Q: The target is a Nudix hydrolase domain-containing protein from the Parcubacteria group: MSLRHAAAIIIRDQKVLLIKRSDQEDSEPNKWCAPNETLKEGERPADGVVRGVKEELAMRFTIEKQLLDHAYQEHTTFVFVGTADGDIVPALDEVSEYGWFSYGDAKQLVFAYDYDKVIENLHTLGLIEN

The starting binder is a nanobody: QVQLQESGGGLVQAGGSLRLSCAASGSNFRIDSAGWYRQAPGKEREQVAGISSSGTTIYADSVKGRFTISRDNDTVYLQMNSLKPEDTAVYYCAALVRLDLRDRTRTAYWGQGTQVTVSS

Predicted starting complex, target first:
């Protein structure tokens, strides 16, 4: 069982793309997070995040920088900021809702895996605004 | 509220064709993206095809070259050619829908499914 994950922070117009986990997910259903993916054995986090965005949203993610790792229990999520090309075609068996959120709007959401801490950091860094 | 209704399923011989339709109904909605999913007995549901708001399409490797997803306004289609017994499944339409013009989110709606059975 992998304890390593990678998350994509996709910013447009000072808003972040967030997804709502499907009610069919085994863990933290119906809660919000950034697009993320569990890393395969031996997979580099940067490769895993690009693969995850393609698989979950059918978009091509280009990494611009890496932020501080996000810890949740014994899990580590490597957090990447970047841009995504292509139209969004979500895997609806994994994603039940998506949207572009300002900081103020994101604060209203119920987050999976303590992603509210990731959102606070994005605001602190000036990547998203009220 | 938005409702999705599939039609066009049925029994067909291998090598044959079927065209599935998914009609969306409701008021004050817009379909953002849509897709077709299928679930065979004892297997997990899988994405077969997807289409974006601008018409960009994606396909599972198992159906590339045989299936074509398309859309107009409030209807999504799946043209299925060269059908194989392995394509036997319940096919579900799903769409992300914007319910309020002020709303920045898209919410997924699912149809009830239509059975496709391909006999050898």
């Amino acid at each position: 069982m992998s304890l390593r994950h990678a998350a994509a922070i996709i910013i447009r117009d000072q808003k972040v793309l967030l997804i709502k986990r499907s009610d069919q997910e085994d863990s933290e259903p119906n809660k919000w997070c950034a697009p993320n993916e569990t890393l395969k054995e031996g997979e580099r986090p940067a490769d895993g995040v690009v693969r995850g965005v393609k698989e979950e949203l059918a978009m091509r993610f280009t990494i611009e920088k890496q932020l501080l790792d996000h810890a949740y229990q014994e899990h580590t999520t490597f957090v990447f900021v970047g841009t995504a090309d292509g139209d969004i075609v979500p895997a609806l068996d994994e994603v039940s809702e998506y949207g572009w959120f300002s900081y103020g709007d994101a604060k209203q959401l119920v987050f999976a895996y303590d992603y509210d801490k990731v959102i606070e950091n994005l605001h602190t860094l000036g990547l998203i605004e009220n | 509220q938005v409702q999705l209704q599939e039609s066009g399923g049925g029994l067909v011989q291998a090598g044959g064709s079927l065209r599935l339709s998914c009609a969306a109904s409701g008021s004050n909605f817009r379909i953002d993206s849509a897709g077709w999913y299928r679930q065979a007995p004892g297997k997990e549901r899988e994405q077969v095809a997807g289409i974006s708001s601008s018409g960009t399409t994606i396909y599972a490797d198992s159906v590339k070259g045989r299936f074509t997803i398309s859309r107009d306004n409030d209807t999504v289609y799946l043209q299925m050619n060269s059908l194989k017994p392995e394509d036997t499944a319940v096919y579900y339409c799903a769409a992300l829908v914007r319910l309020d013009l002020r709303d920045r989110t898209r919410t997924a709606y699912w149809g009830q499914g239509t059975q496709v059975t391909v006999s050898s």

Where do they meet?

A: Mainly along target residues 87 to 101, a loop running into a strand, with target Asp105 on a nearby helix. All structures and outcomes here are computed predictions, not assay results. Numbering is sequential along each chain, rather than by an antibody scheme, and every mutation is in the binder.

Q: Take Ser52Lys/Arg106Ile. In CDR2, Ser52 hydrogen-bonds to target Asp87. In CDR3, Arg106 lies against target Tyr98 and pairs with its backbone. Is this mutant harmful or helpful?

A: Harmful, the predictions say. No reliable binding pose emerges, and neither mutation can be blamed alone.

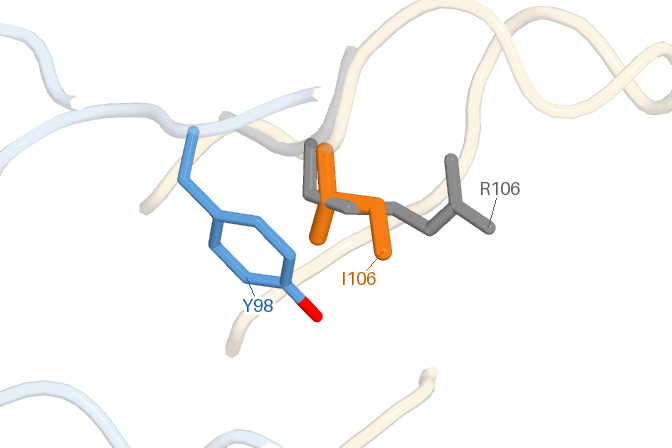
Arg106Ile is shown by target Tyr98, with the old side chain gray, the new one orange and the target blue. The close-ups each come from a single predicted structure, whose polar contacts are dashed; only those that persist from model to model count as bonds in the text.

Q: Ser33, in CDR1, grazes target Ile88 and Pro90. Is Ser33Tyr favourable or unfavourable?

A: Unfavourable, as modelled. The binder's placement becomes uncertain, perhaps because the ring lacks room beside the target loop.

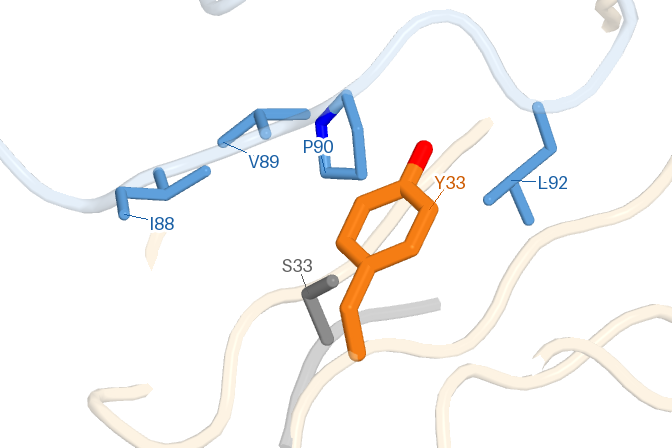
Ser33Tyr is shown with target Ile88, Val89, Pro90 and Leu92.

Q: Ser52Arg/Arg106Phe again changes the residues touching target Asp87 and Tyr98. Does it strengthen, weaken or preserve binding?

A: It weakens it, by this estimate. There is no dependable pose to interpret. A positive charge near target Asp87 sounds attractive, but neither double mutant shows a benefit, though the changes at 106 could mask one.

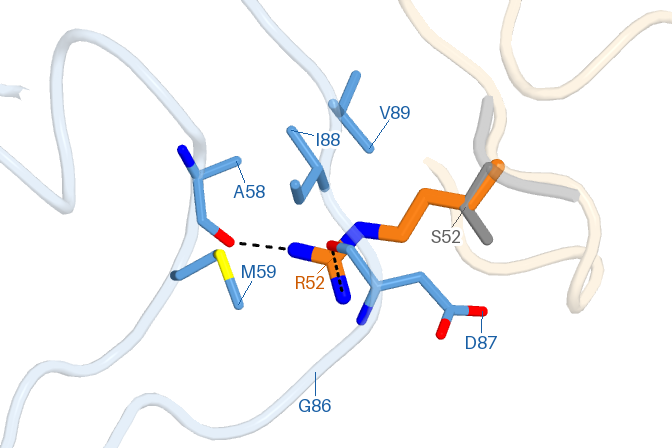
Ser52Arg appears with target residues including Asp87, Ile88 and Val89.

Q: Ser33Gly removes the side chain that brushes target Ile88 and Pro90. Is that bad news?

A: Neither good nor bad in the prediction, so the starting design remains the current lead. Glycine makes no consistent target contact, which suggests the serine contributes little.

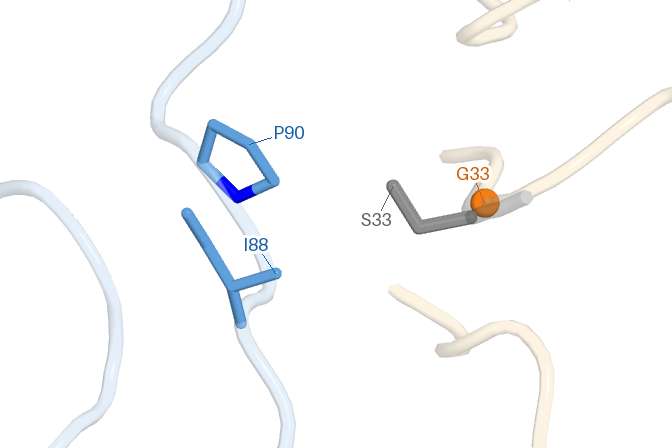
Ser33Gly is shown beside target Ile88 and Pro90.

Q: Ile58, in CDR2, rests on target Ala58 and Val89, and Leu96, in CDR3, on target Pro90, Leu92 and Tyr98. What do you predict for target engagement with Ile58Val/Leu96Trp?

A: Probably stronger engagement, and this mutant becomes the current lead. Val58 only skims its partners, while Trp96 lies against target Pro90 and Tyr98 and hydrogen-bonds to the backbone of target Val95. Binder Arg45 gains a salt bridge to target Asp93, though binder Tyr37 and Ala94 lose contacts with target Leu92, and binder Thr56 its bond to target Asp87. Tryptophan's broad ring and hydrogen-bond donor may explain the gain, but the two mutations arrive together.

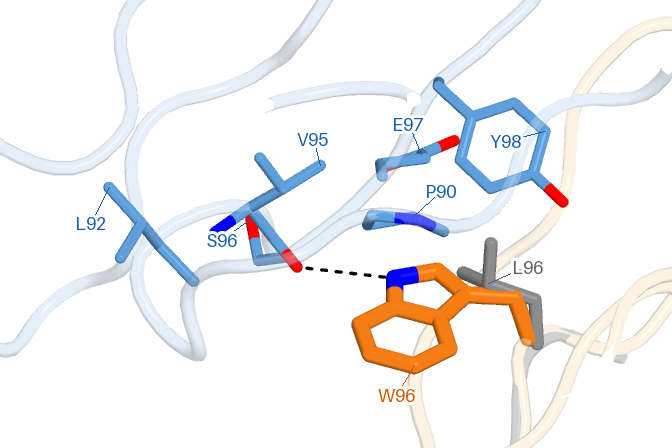
Leu96Trp appears with target Pro90, Leu92 and Val95 through Tyr98.

Q: Trp96Val replaces that ring against target Pro90 and Tyr98. Does it harm or help the complex?

A: It is predicted to harm it. Valine reaches target Pro90, Leu92 and Tyr98, but the bond to target Val95 and binder Arg45's salt bridge disappear. A small hydrophobic side chain apparently cannot replace the indole.

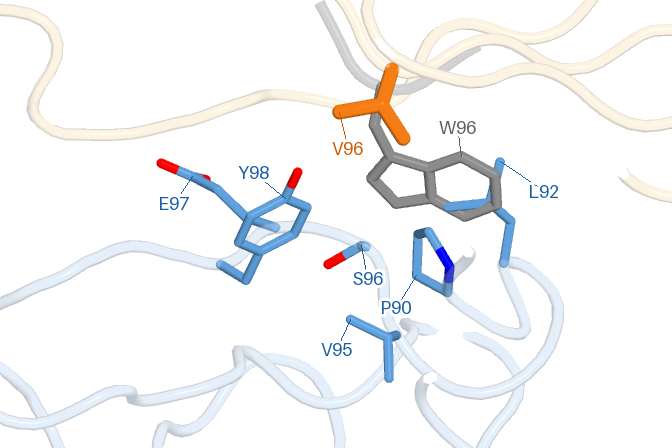
Trp96Val appears with target Pro90, Leu92 and Val95 through Tyr98.

Q: Ala108, in CDR3, sits against target Ser96, and their backbones share a hydrogen bond. Is Ala108Glu favourable or unfavourable?

A: Strongly unfavourable, as computed. No convincing pose remains. Glutamate may crowd the backbone pairing or be repelled by target Asp93.

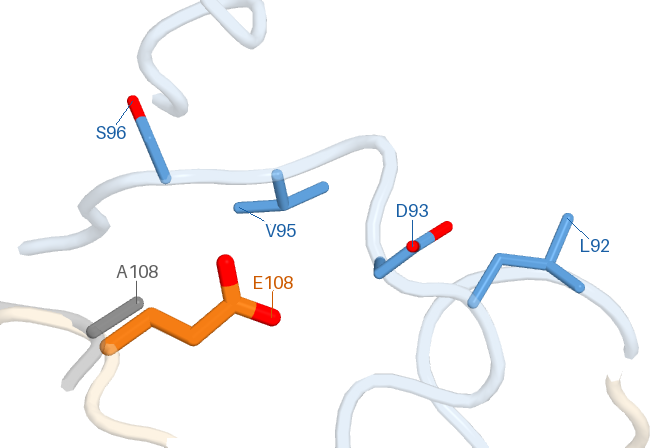
Ala108Glu is shown with target Leu92, Asp93, Val95 and Ser96.

Q: In the current lead, Ser33 hydrogen-bonds to target Tyr98, which is also Arg106's partner. Does Ser33Pro/Arg106Lys strengthen, weaken or preserve binding?

A: It preserves it, by this estimate, and is not carried forward. Pro33 rests on target Val89 and Pro90, and binder Asp32 loses its bond to target Tyr98. Lys106 keeps both the packing and the backbone bond, so arginine itself seems dispensable there.

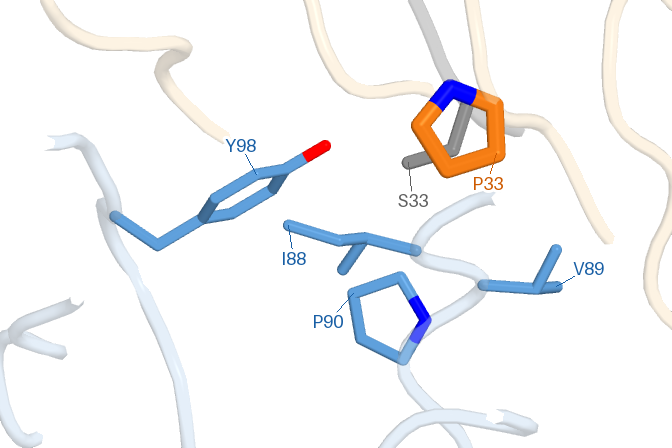
Ser33Pro is shown with target Ile88, Val89, Pro90 and Tyr98.

Q: In CDR2, Ile51 just reaches target Val89, and Ser52 leans on target Asp87. Is Ile51Arg/Ser52Gly bad news?

A: Neither good nor bad, as modelled, so the current lead stays. Both new residues touch the target only lightly. Binder Ser54 and Thr56 gain hydrogen bonds to target Asp87, which may compensate for the missing serine.

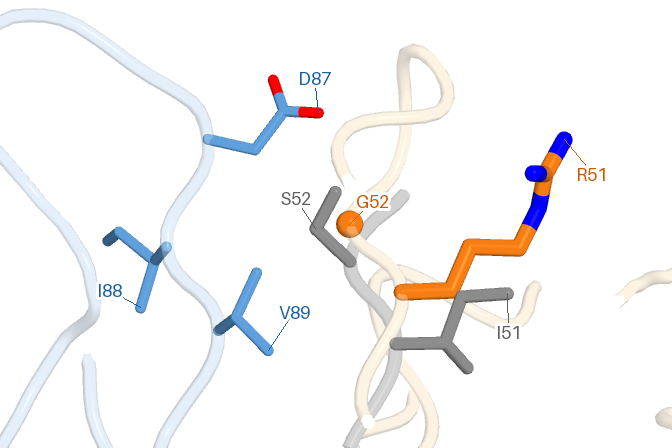
Ile51Arg/Ser52Gly appears beside target Asp87, Ile88 and Val89.

Q: Trp96Leu/Thr105Gly replaces the ring on target Pro90 and Tyr98, plus a CDR3 threonine that hydrogen-bonds to target Glu97 and touches target Phe101. What is predicted for engagement?

A: Probably weaker engagement. Leu96 recovers its original contacts without the bond to target Val95, and Gly105 merely brushes target Tyr98 and Gly99. Either loss could matter.

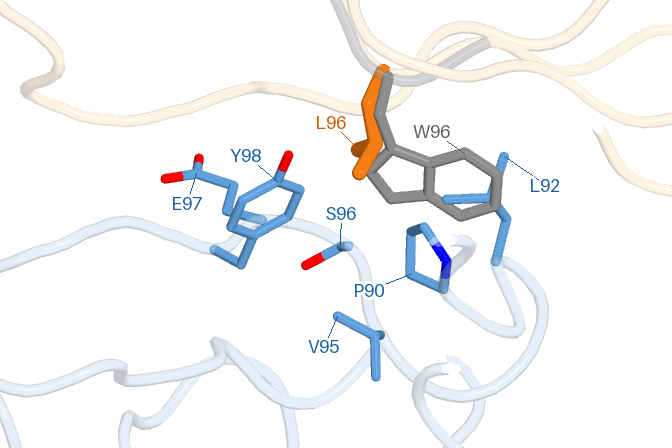
Trp96Leu appears with target Pro90, Leu92 and Val95 through Tyr98.

Q: Gly50, in CDR2, makes a glancing contact with target Val89. Is Gly50Pro harmful or helpful?

A: Very harmful, by prediction. The binder cannot be placed reliably. Proline restricts the backbone and removes an amide hydrogen, so it may distort the strand leading into CDR2.

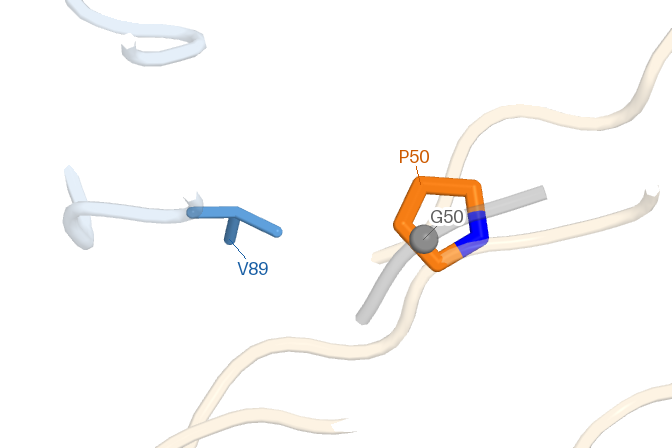
Gly50Pro is shown near target Val89.

Q: Ile51Leu swaps the residue skimming target Val89 for its isomer. Favourable or unfavourable?

A: Unfavourable in the model. The pose is uncertain, and so faint an original contact does not explain why.

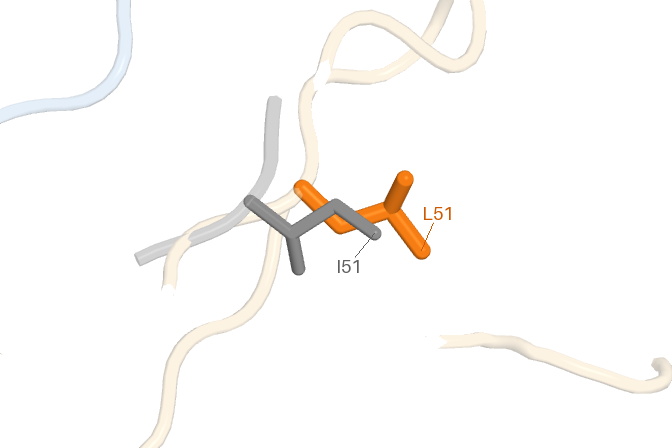
Ile51Leu is shown with no target residue close enough to be drawn.

Q: Ser33Leu replaces the serine bonded to target Tyr98. Does it strengthen, weaken or preserve binding?

A: It weakens it greatly, by this estimate, leaving no trustworthy pose. Glycine and proline also lack the hydroxyl and appear in neutral mutants, so crowding is the likelier cause, as with tyrosine.

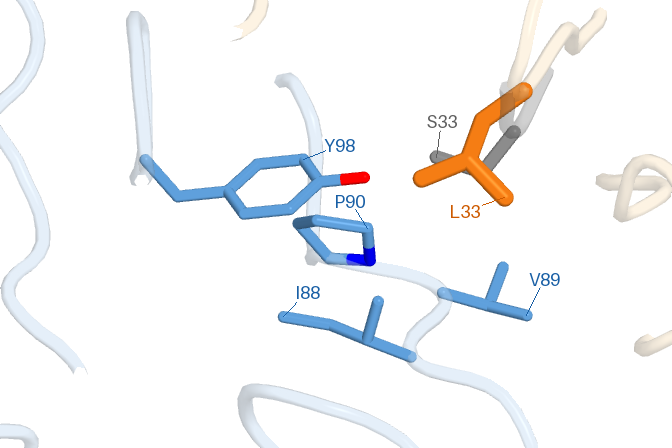
Ser33Leu is shown with target Ile88, Val89, Pro90 and Tyr98.

Q: Thr105 touches target Glu97 and Phe101, hydrogen-bonding to the former. Is Thr105Ile bad news?

A: No, the prediction is good news, and the mutation joins the current lead. Isoleucine gives up the hydrogen bond but packs against target Trp32, Glu97 and Phe101, while binder Thr107 gains contact with target Glu97. This partly aromatic patch seems to reward nonpolar surface more than a hydroxyl.

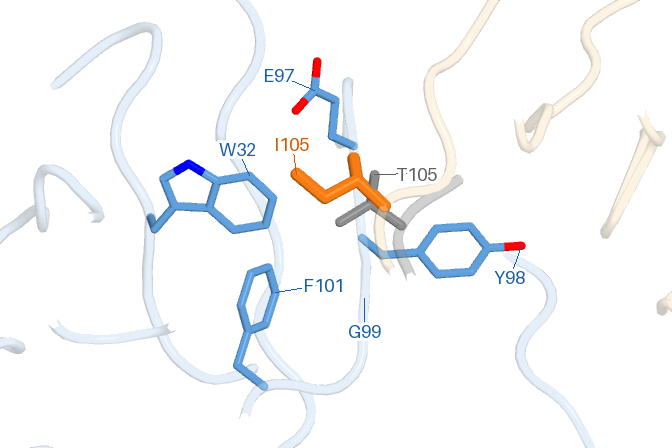
Thr105Ile appears with target Trp32, Glu97, Tyr98, Gly99 and Phe101.

Q: Ile51 still only grazes target Val89. What do you predict for engagement with Ile51Asn?

A: Probably much weaker engagement. Asn51 keeps that faint contact, but binder Ser33 and Trp96 lose their hydrogen bonds to the target, and binder Ala108 its packing against target Ser96. The effect may be indirect, through the binder's own shape. Hydrophobicity alone cannot explain it, since leucine also fares worse while arginine, alongside Ser52Gly, is tolerated.

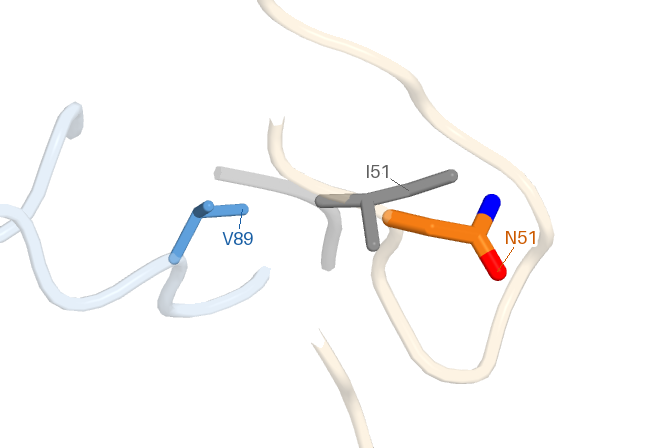
Ile51Asn is shown near target Val89.

Q: Ala94, at the base of CDR3, has no consistent target contact in the current lead. Is Ala94Met harmful or helpful?

A: Helpful, as computed, and it joins the current lead. Methionine just reaches target Pro90. Binder Ser52 and Thr56 gain hydrogen bonds to target Asp87, while binder Asp32 and Ser33 lose theirs to target Tyr98, and binder Tyr37 its bond to target Pro90. The interface may settle differently, but these trades do not clearly explain the gain.

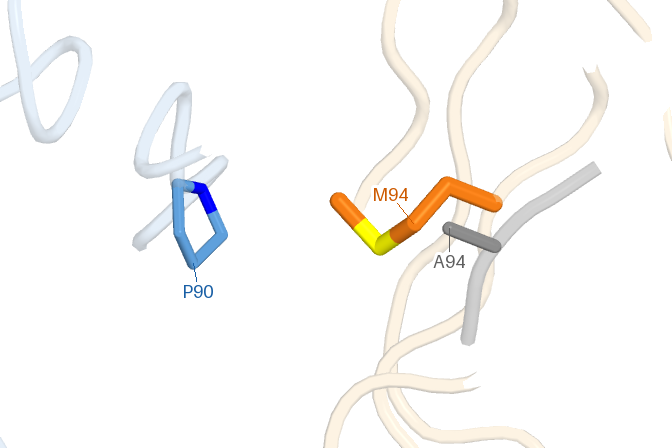
Ala94Met is shown beside target Pro90.

Q: Val58 now rests against target Val89. Is Val58Thr favourable or unfavourable?

A: Neither; it looks neutral in the model, and valine stays. Threonine keeps the same contact, probably because its shape is so similar.

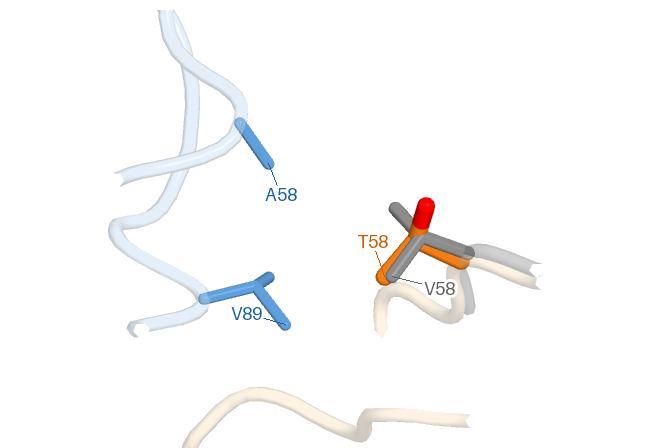
Val58Thr appears with target Ala58 and Val89.

Q: Which design comes out best overall?

A: Ile58Val/Ala94Met/Leu96Trp/Thr105Ile, which has a confidently modelled interface and is predicted to bind far better than the start: QVQLQESGGGLVQAGGSLRLSCAASGSNFRIDSAGWYRQAPGKEREQVAGISSSGTTVYADSVKGRFTISRDNDTVYLQMNSLKPEDTAVYYCMAWVRLDLRDRIRTAYWGQGTQVTVSS

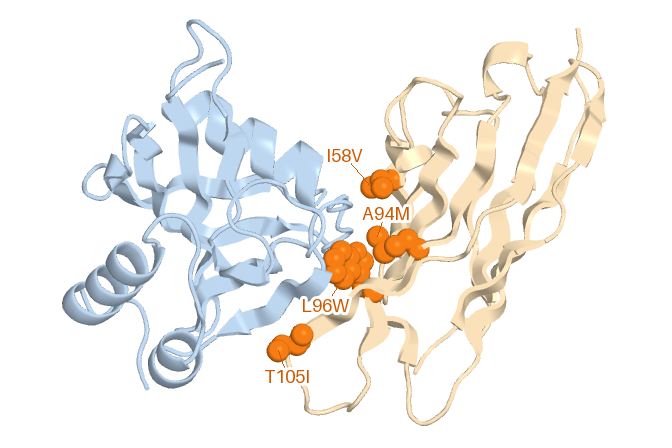
The whole final complex shows the target in pale blue and the binder in pale orange, with side chains that differ from the start as orange spheres.

Q: What does this target want from a binder?

A: The predictions favour a CDR3 that pairs with the target strand, through backbone bonds from binder 106 to target Tyr98 and from binder 108 to target Ser96. Arginine or lysine appears to serve at 106, and alanine suits 108. Around that pairing, they favour tryptophan at binder 96, spanning target Pro90, Leu92 and Val95 through Tyr98, and nonpolar isoleucine at binder 105, against target Glu97 and Phe101. Methionine is preferred to alanine at binder 94, for unclear reasons.

In CDR2, the small polar Ser52, Ser54 and Thr56 hydrogen-bond to target Asp87, and valine or threonine at 58 covers target Val89. Binder Arg104 forms a salt bridge with target Asp105, and framework Tyr37 and Trp110 meet target Asp93, though no mutant tests those three.

The predictions argue against bulky residues at binder 33, proline at 50, leucine or asparagine at 51, valine at 96 and glutamate at 108. They also disfavour a positive 52 combined with a hydrophobic 106, and leucine at 96 combined with glycine at 105. Even positions that hardly touch this target, such as binder 50 and 51, are not free to vary.